# Redesigning a minibinder for a Halobacillus sporulation protein

Target (the sporulation protein, possibly a single domain): MINRVLSILKIGTPRVDLVLDTQEIVPGEKLFGAFHLYGGWRTCKIRRLECDLVITNLNEKTQVVEPIKTVLMSQVMKPKERREISFHYCISSNEIPLRSEYRYHLKTRVVFENNVKTFDHDELTVAN

Starting binder: QENFTPFNKDFTKDDLYKNLMKVAKERGPDFAIELIKNSNYKYKDVKEIYEKLKKIAEKKKKQ

The two are predicted to dock like this:
């Protein structure tokens, strides 16, 4: 398989992009943004959108996954159609210790019928 | 509700049921139960799904 062919197939597939108002967050304050959903070259149907906070402990090489948003849906996406789903989330310091050895990112997954999946990742920087 | 699609002609109880069962398989029945608990769906509309998920969760805890 040639890289050019793979690039064309990736461009023609559905995409998700979580656009955040800021990637620097303050514990206790809401983080706002929106999921931007982009149809590919063919009609597809969204079955669900999942967004998880992933906390990586660099010293122990472990990860904790906290689900923060799950939308069960049956949304048809026409070719090149755009849709938005609002996003907001508040990181609580009571639930999640904020430490310099931790890394925080949002992992977004959209599942289509036929088990087609698309992903987005957003790195977060916690202010303090 | 921010996280849930209300029922309509394009999203039925059967769509919800199928989605929740797949979520339970992929992420665990307790996770799917929490989705229902945090929803605005009326209990009468999700009773069957909820009770089935509870039985699955109880069975896994005894294993």
């Amino acid at each position: 398989m040639i890289n050019r062919v793979l690039s064309i197939l990736k461009i023609g597939t559905p995409r998700v992009d979580l656009v955040l108002d800021t990637q620097e967050i303050v514990p206790g304050e809401k983080l706002f943004g929106a999921f931007h959903l982009y149809g590919g070259w063919r009609t597809c149907k969204i079955r669900r959108l999942e967004c998880d906070l992933v906390i990586t402990n660099l010293n122990e090489k472990t990860q904790v996954v906290e689900p923060i948003k799950t939308v069960l849906m049956s949304q048809v996406m026409k070719p090149k159609e755009r849709r938005e789903i609002s996003f907001h989330y508040c990181i609580s310091s009571n639930e999640i210790p904020l430490r310099s050895e931790y890394r925080y990112h949002l992992k977004t997954r959209v599942v289509f019928e036929n088990n087609v999946k698309t992903f987005d990742h957003d790195e977060l920087t916690v202010a303090n | 509700q921010e996280n849930f699609t209300p029922f309509n002609k394009d999203f039925t109880k059967d769509d919800l049921y199928k989605n929740l069962m797949k979520v339970a398989k992929e992420r665990g029945p307790d996770f799917a139960i929490e989705l229902i608990k945090n929803s605005n769906y009326k209990y009468k509309d999700v009773k069957e799904i909820y009770e089935k998920l509870k039985k699955i969760a109880e069975k896994k805890k005894k294993q």

The site lay mainly on target strands, where hydrophobic Leu72 was accompanied by basic Arg47, Arg48 and Arg109 and acidic Glu50 and Asp52. All structures and binding outcomes came from calculation rather than experiment. Each variant was built on the best design so far, the incumbent, and compared with it. Below, residues are the binder's unless assigned to the target.

## 1. Glu2→Asp + Thr5→Glu + Phe11→Met + Phe31→Met

Glu2 grazed the target, Thr5 hydrogen-bonded to target Leu72's backbone, Phe11 covered target Leu72–Ser74, and Phe31 met target Pro67. The variant was a poorer predicted binder. No reliable pose emerged; glutamate may have suited the strand less than β-branched threonine.

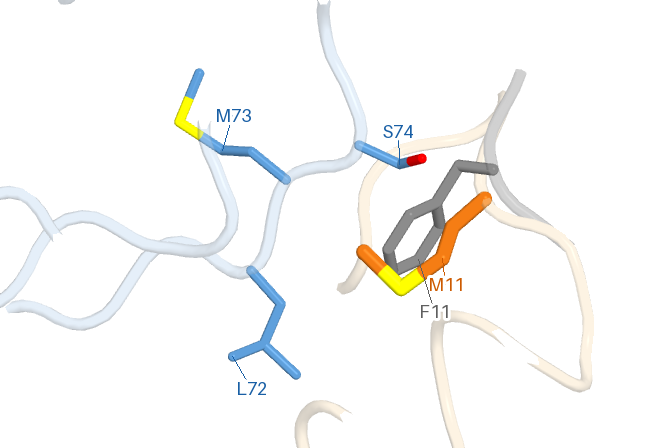
Phe11→Met (old side chain gray, new orange) beside target Leu72, Met73 and Ser74 (blue). Throughout, dashed lines are the polar contacts of just the one model drawn; the text counts only contacts that most of the models share.

## 2. Glu2→Pro + Asn3→Arg + Phe11→Met + Leu20→Ile

Glu2 and Asn3 brushed target Lys69, while Phe11 and Leu20 lay against target Leu72. Predicted binding hardly changed, and the incumbent stayed. Met11 and Ile20 preserved the packing. In a shifted pose, gains including an Asp15 salt bridge to target Lys45 perhaps offset lost backbone hydrogen bonds.

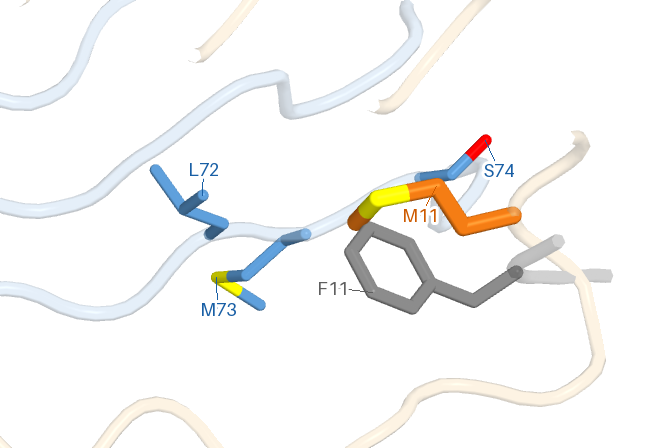
Phe11→Met against target Leu72–Ser74.

## 3. Asp15→Ser + Leu16→Gly + Asn19→Met + Lys22→Leu

Asp15 paired with target Arg47, Leu16 and Asn19 touched target Leu72, and Lys22 skimmed target Arg48. This variant greatly underperformed in silico. It could not be placed confidently, plausibly because serine removed a charge and glycine weakened the helix.

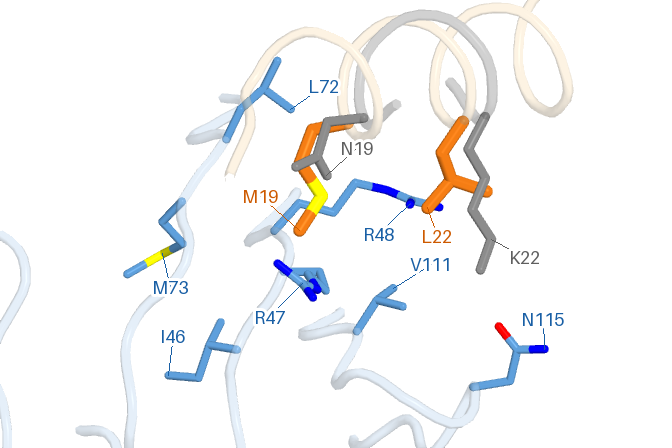
Asn19→Met + Lys22→Leu, overlaid on the earlier pose, near target Arg47, Arg48 and Leu72.

## 4. Asp10→Ala + Phe11→Met + Val23→Ala

Asp10's backbone bonded to target Ser74, Phe11 covered target Leu72–Ser74, and Val23 rested on target Arg48. The result was inferior by the score. Its pose was uncertain, though alanine at position 23 may have offered too little packing surface.

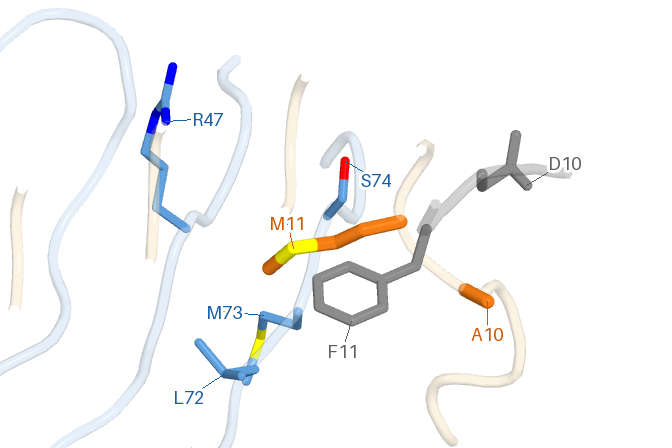
Asp10→Ala + Phe11→Met near target Arg47 and Leu72–Ser74.

## 5. Phe4→Tyr + Pro6→Val + Asn19→Thr

Phe4 and Pro6 had no lasting target contacts; Asn19 met target Leu72. A better predicted binder resulted and became the incumbent. In a shifted pose, Val6, Thr19 and Leu35 packed against target Leu72, although Thr5 lost its hydrogen bond. Tyr4 made only glancing contact. Exchanging proline for strand-favoring valine plausibly contributed.

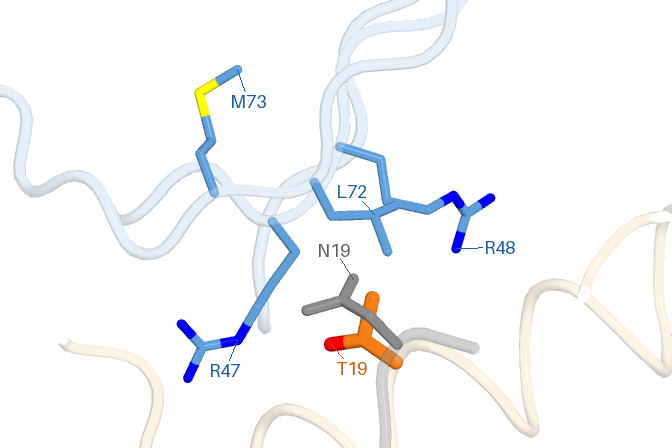
Asn19→Thr beside target Arg48 and Leu72.

## 6. Asn3→Pro + Phe7→Lys + Lys22→Glu + Phe31→Gln

Asn3 now shared a backbone hydrogen bond with target Thr70. Phe7 contacted target Val71 and Met73, Lys22 grazed target Arg48, and Phe31 met target Pro67. The variant outperformed the incumbent in silico and replaced it.

Pro3 kept the bond, Lys7 kept the packing while pairing backbones with target Leu72, and Gln31 touched only lightly. Glu22 formed salt bridges with target Arg47 and Arg48. Charge matching and strand pairing probably both helped.

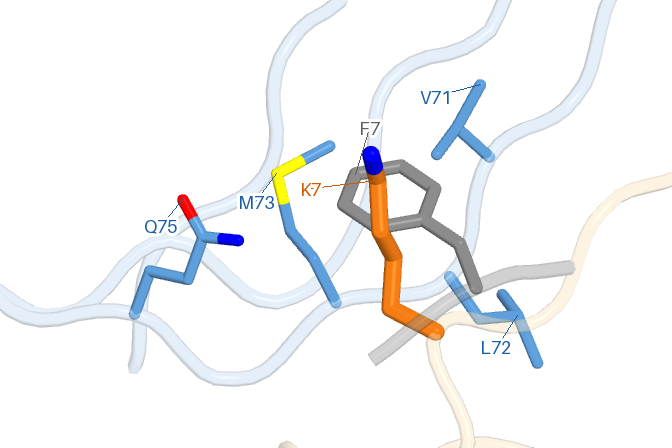
Phe7→Lys beside target Val71, Leu72 and Met73.

## 7. Phe11→Met + Tyr41→Phe + Glu48→Asp + Lys59→Glu

Of these residues, only Phe11 steadily touched the target, at Leu72–Ser74. By the model, the variant was more likely to bind, and all its substitutions were carried forward. Met11 packed as phenylalanine had, and Asp10 lost contacts, so the interface did not explain the gain.

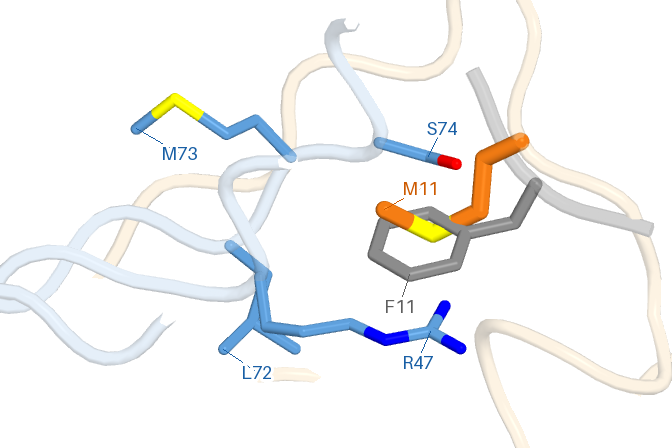
Phe11→Met near target Arg47 and Leu72–Ser74.

## 8. Gln1→Trp + Asp10→Leu + Leu20→Ile + Arg27→Tyr

Gln1 and Asp10 made marginal contacts, Leu20 met target Leu72, and Arg27 formed salt bridges with target Glu50 and Asp52. This was a far poorer predicted binder. It lacked a dependable pose, perhaps because neutral tyrosine could not replace those bridges.

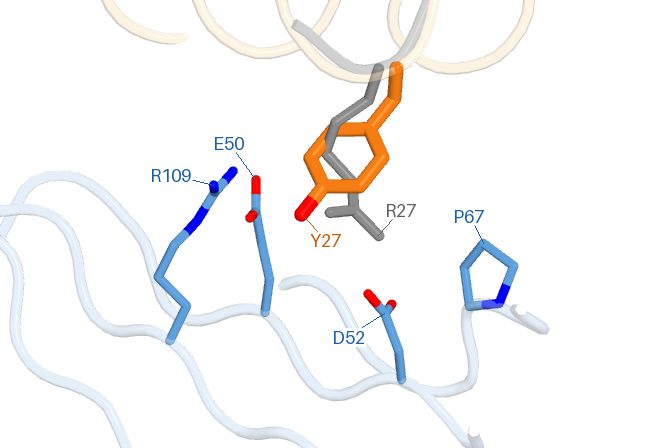
Arg27→Tyr, overlaid on the earlier pose, near target Glu50 and Asp52.

## 9. Thr5→Lys + Val6→Leu + Asp15→Glu + Arg27→Leu

Thr5 paired backbones with target Thr70 and Leu72, and Val6 touched the latter. Asp15 engaged target Lys45 and Arg47, and Arg27 the target's acidic pair. The score ranked this variant far inferior. Its placement was unresolved; lost charge and weaker strand preference were plausible causes.

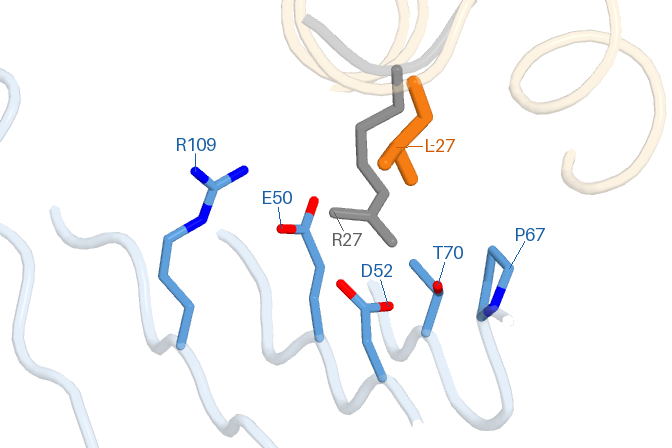
Arg27→Leu, overlaid on the earlier pose, near target Glu50 and Asp52.

## 10. Leu16→Ile + Arg27→Ala + Leu35→Glu

Leu16 brushed target Leu72, Arg27 bridged the target's acids, and Leu35 covered target Thr70 and Leu72. Binding became much less likely, by the model. No convincing complex formed, possibly because alanine removed a useful charge while glutamate brought one to a hydrophobic patch.

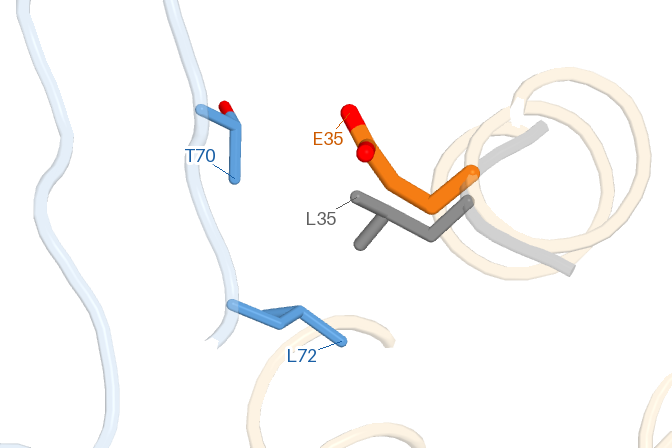
Leu35→Glu, overlaid on the earlier pose, beside target Thr70 and Leu72.

## 11. Gln1→Ile + Asp10→Tyr + Met11→Tyr + Gln31→Ile

Gln1 and Asp10 skimmed the target, Met11 covered target Leu72–Ser74, and Gln31 rested on target Pro67. The variant underperformed badly in silico. Tyr11 added hydrogen bonds to the target backbone, but contacts faded at the other substituted positions and at Thr5 and Lys7, apparently outweighing that gain.

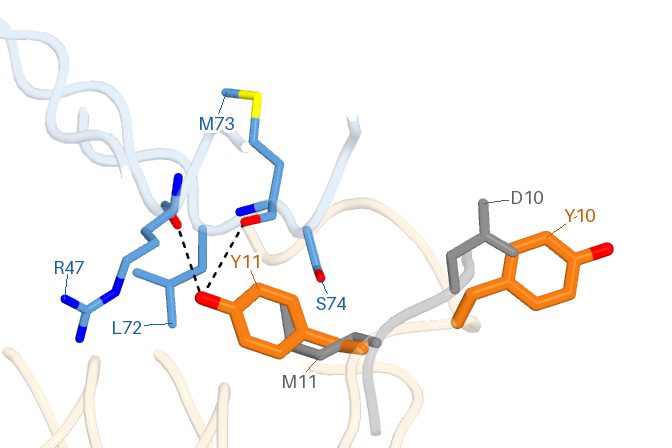
Asp10→Tyr + Met11→Tyr near target Arg47 and Leu72–Ser74.

## 12. Leu16→Val + Lys18→His + Thr19→Gly + Leu35→Val

Thr19, Leu35 and, faintly, Leu16 touched target Leu72; Lys18 sat near like-charged target Arg47. A much poorer predicted binder resulted. Val35 still packed, but Gly19 scarcely reached, the pose moved, and backbone bonds to target Thr70 disappeared. Smaller, less helix-friendly residues may have undermined the strand's support.

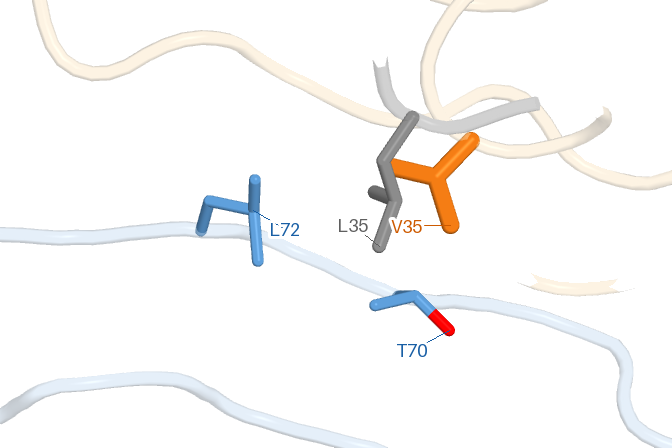
Leu35→Val beside target Thr70 and Leu72.

## 13. Lys7→Pro + Lys18→Arg + Leu20→Lys + Arg27→Pro

Lys7's backbone and Leu20 engaged target Leu72, Lys18 neighbored target Arg47, and Arg27 bridged the target's acids. By the score, this variant was greatly inferior. No trustworthy pose remained. Proline lacks a backbone amide hydrogen and probably disrupted both strand and helix.

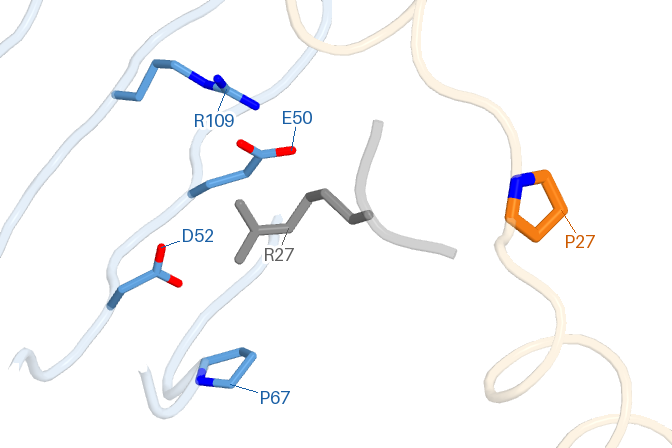
Arg27→Pro, overlaid on the earlier pose, near target Glu50 and Asp52.

## 14. Pro3→Tyr + Tyr4→Arg + Asp10→Glu + Glu26→Thr

Pro3 and Tyr4 held target Thr70, Asp10 grazed target Ser74, and Glu26 bridged target Arg48 and Arg109. The model judged binding far less likely. It gave no firm pose; losing Glu26's charge or disturbing the strand's start could have been responsible.

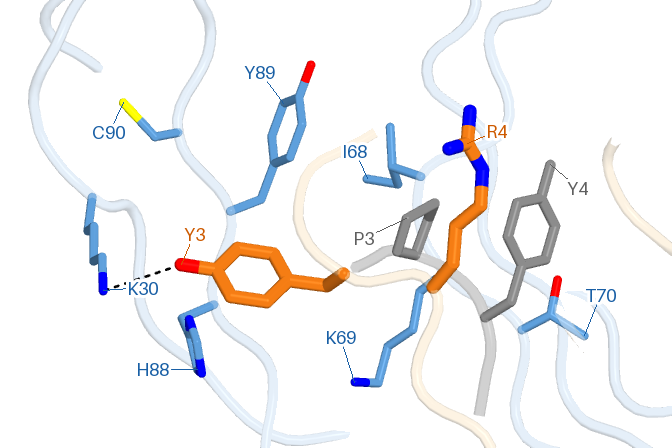
Pro3→Tyr + Tyr4→Arg near target Ile68–Thr70.

## 15. Asp15→Glu + Glu22→Asp + Glu26→Asn + Leu35→Ala

The three acids paired with target Lys45, Arg47, Arg48 and Arg109, while Leu35 covered target Thr70 and Leu72. In silico, the variant underperformed severely. Ala35 kept contact, but the pose shifted, losing those salt bridges and the backbone bonds to target Thr70. Side-chain length may therefore have mattered alongside charge.

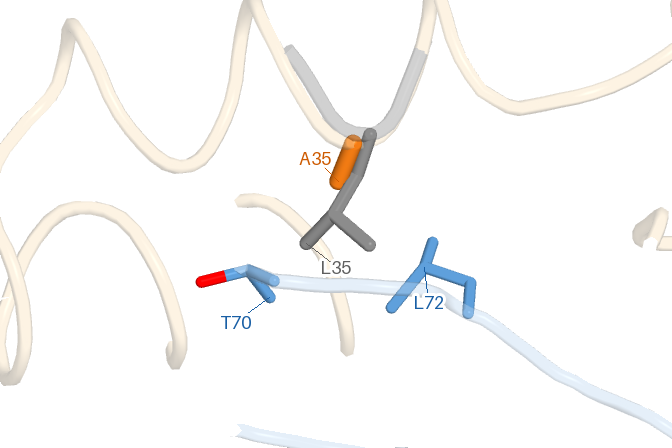
Leu35→Ala beside target Thr70 and Leu72, with the old binder overlaid on the new pose.

## 16. Glu2→Asp + Asn40→Gly

Neither loop residue touched the target consistently. The variant was superior by the score and became the incumbent. Neither replacement made steady contact either, although Gln1 gained a hydrogen bond to target Cys90's backbone and Thr5 lost some packing. Any benefit was presumably indirect.

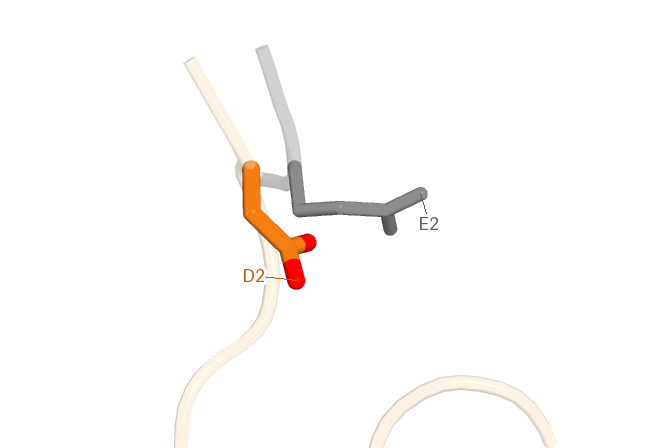
Glu2→Asp, with no target residue close enough to draw.

## 17. Pro3→Leu + Lys7→Arg + Leu16→Ala + Leu35→Ala

Pro3 and Lys7 paired backbones with target Thr70 and Leu72, respectively; Leu35 and, marginally, Leu16 touched the latter. The combination gave a far poorer predicted binder. Leu3 moved to target Val71 and Ile85, Arg7 lost its pairing, and Ala35 no longer packed against target Leu72, suggesting that the strand had slipped.

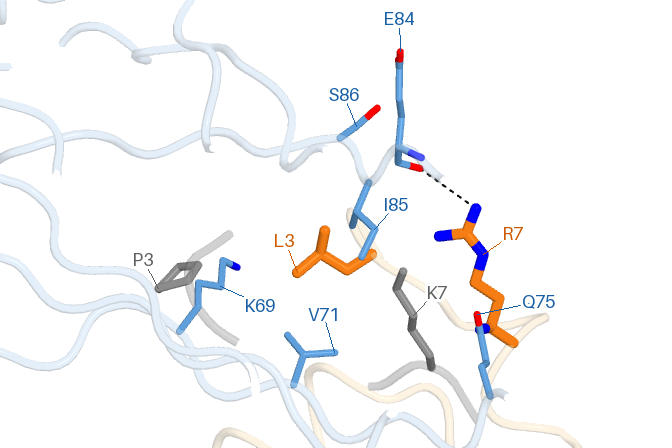
Pro3→Leu + Lys7→Arg near target Val71, Gln75 and Ile85, with the old binder overlaid on the new pose.

## 18. Pro3→Asn + Arg27→Lys + Gln31→Phe + Gly40→Asn

Pro3 engaged target Ile68 and Thr70, Arg27 the target's acids, and Gln31 target Pro67; Gly40 had no steady contact. This variant was much less likely to bind, by the model, and had no reliable pose. Lysine perhaps could not mimic arginine's forked guanidinium group, but the three reversions to starting residues confounded that reading.

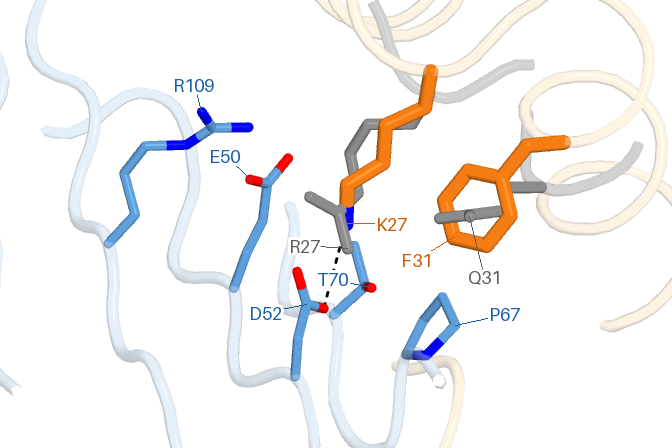
Arg27→Lys + Gln31→Phe near target Glu50, Asp52 and Pro67.

## What the target wants

Variant 16 was the best design, a far better predicted binder than the start, with a confidently modelled interface.

Final binder: QDPYTVKNKDMTKDDLYKTLMEVAKERGPDQAIELIKNSGFKYKDVKDIYEKLKKIAEEKKKQ

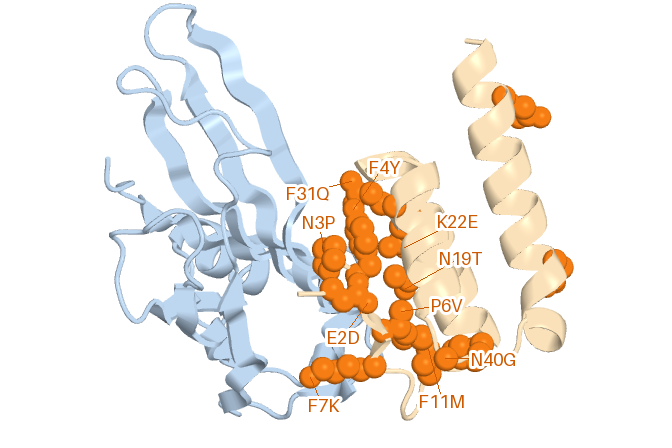
The final complex, with the target pale blue, the binder pale orange, and side chains differing from the start as orange spheres.

Because substitutions always came in groups, individual roles remained inferences. The predictions favored a binder whose residues 3–7 paired backbones with target Thr70 and Leu72, with β-branched residues at positions 5 and 6. They also favored largely nonpolar packing around target Leu72, supplied by Val6, Thr19, Leu20, Leu35 and either methionine or phenylalanine at position 11.

Along the first helix, they favored complementary charges of suitable reach: Asp15, Glu22 and Glu26 facing the target's basic residues, and Arg27 facing target Glu50 and Asp52. Every variant that replaced Leu16, Arg27 or Leu35 was a far poorer predicted binder. The predictions likewise argued against glycine or proline within that helix, proline at position 7, and charges in the patch around target Leu72.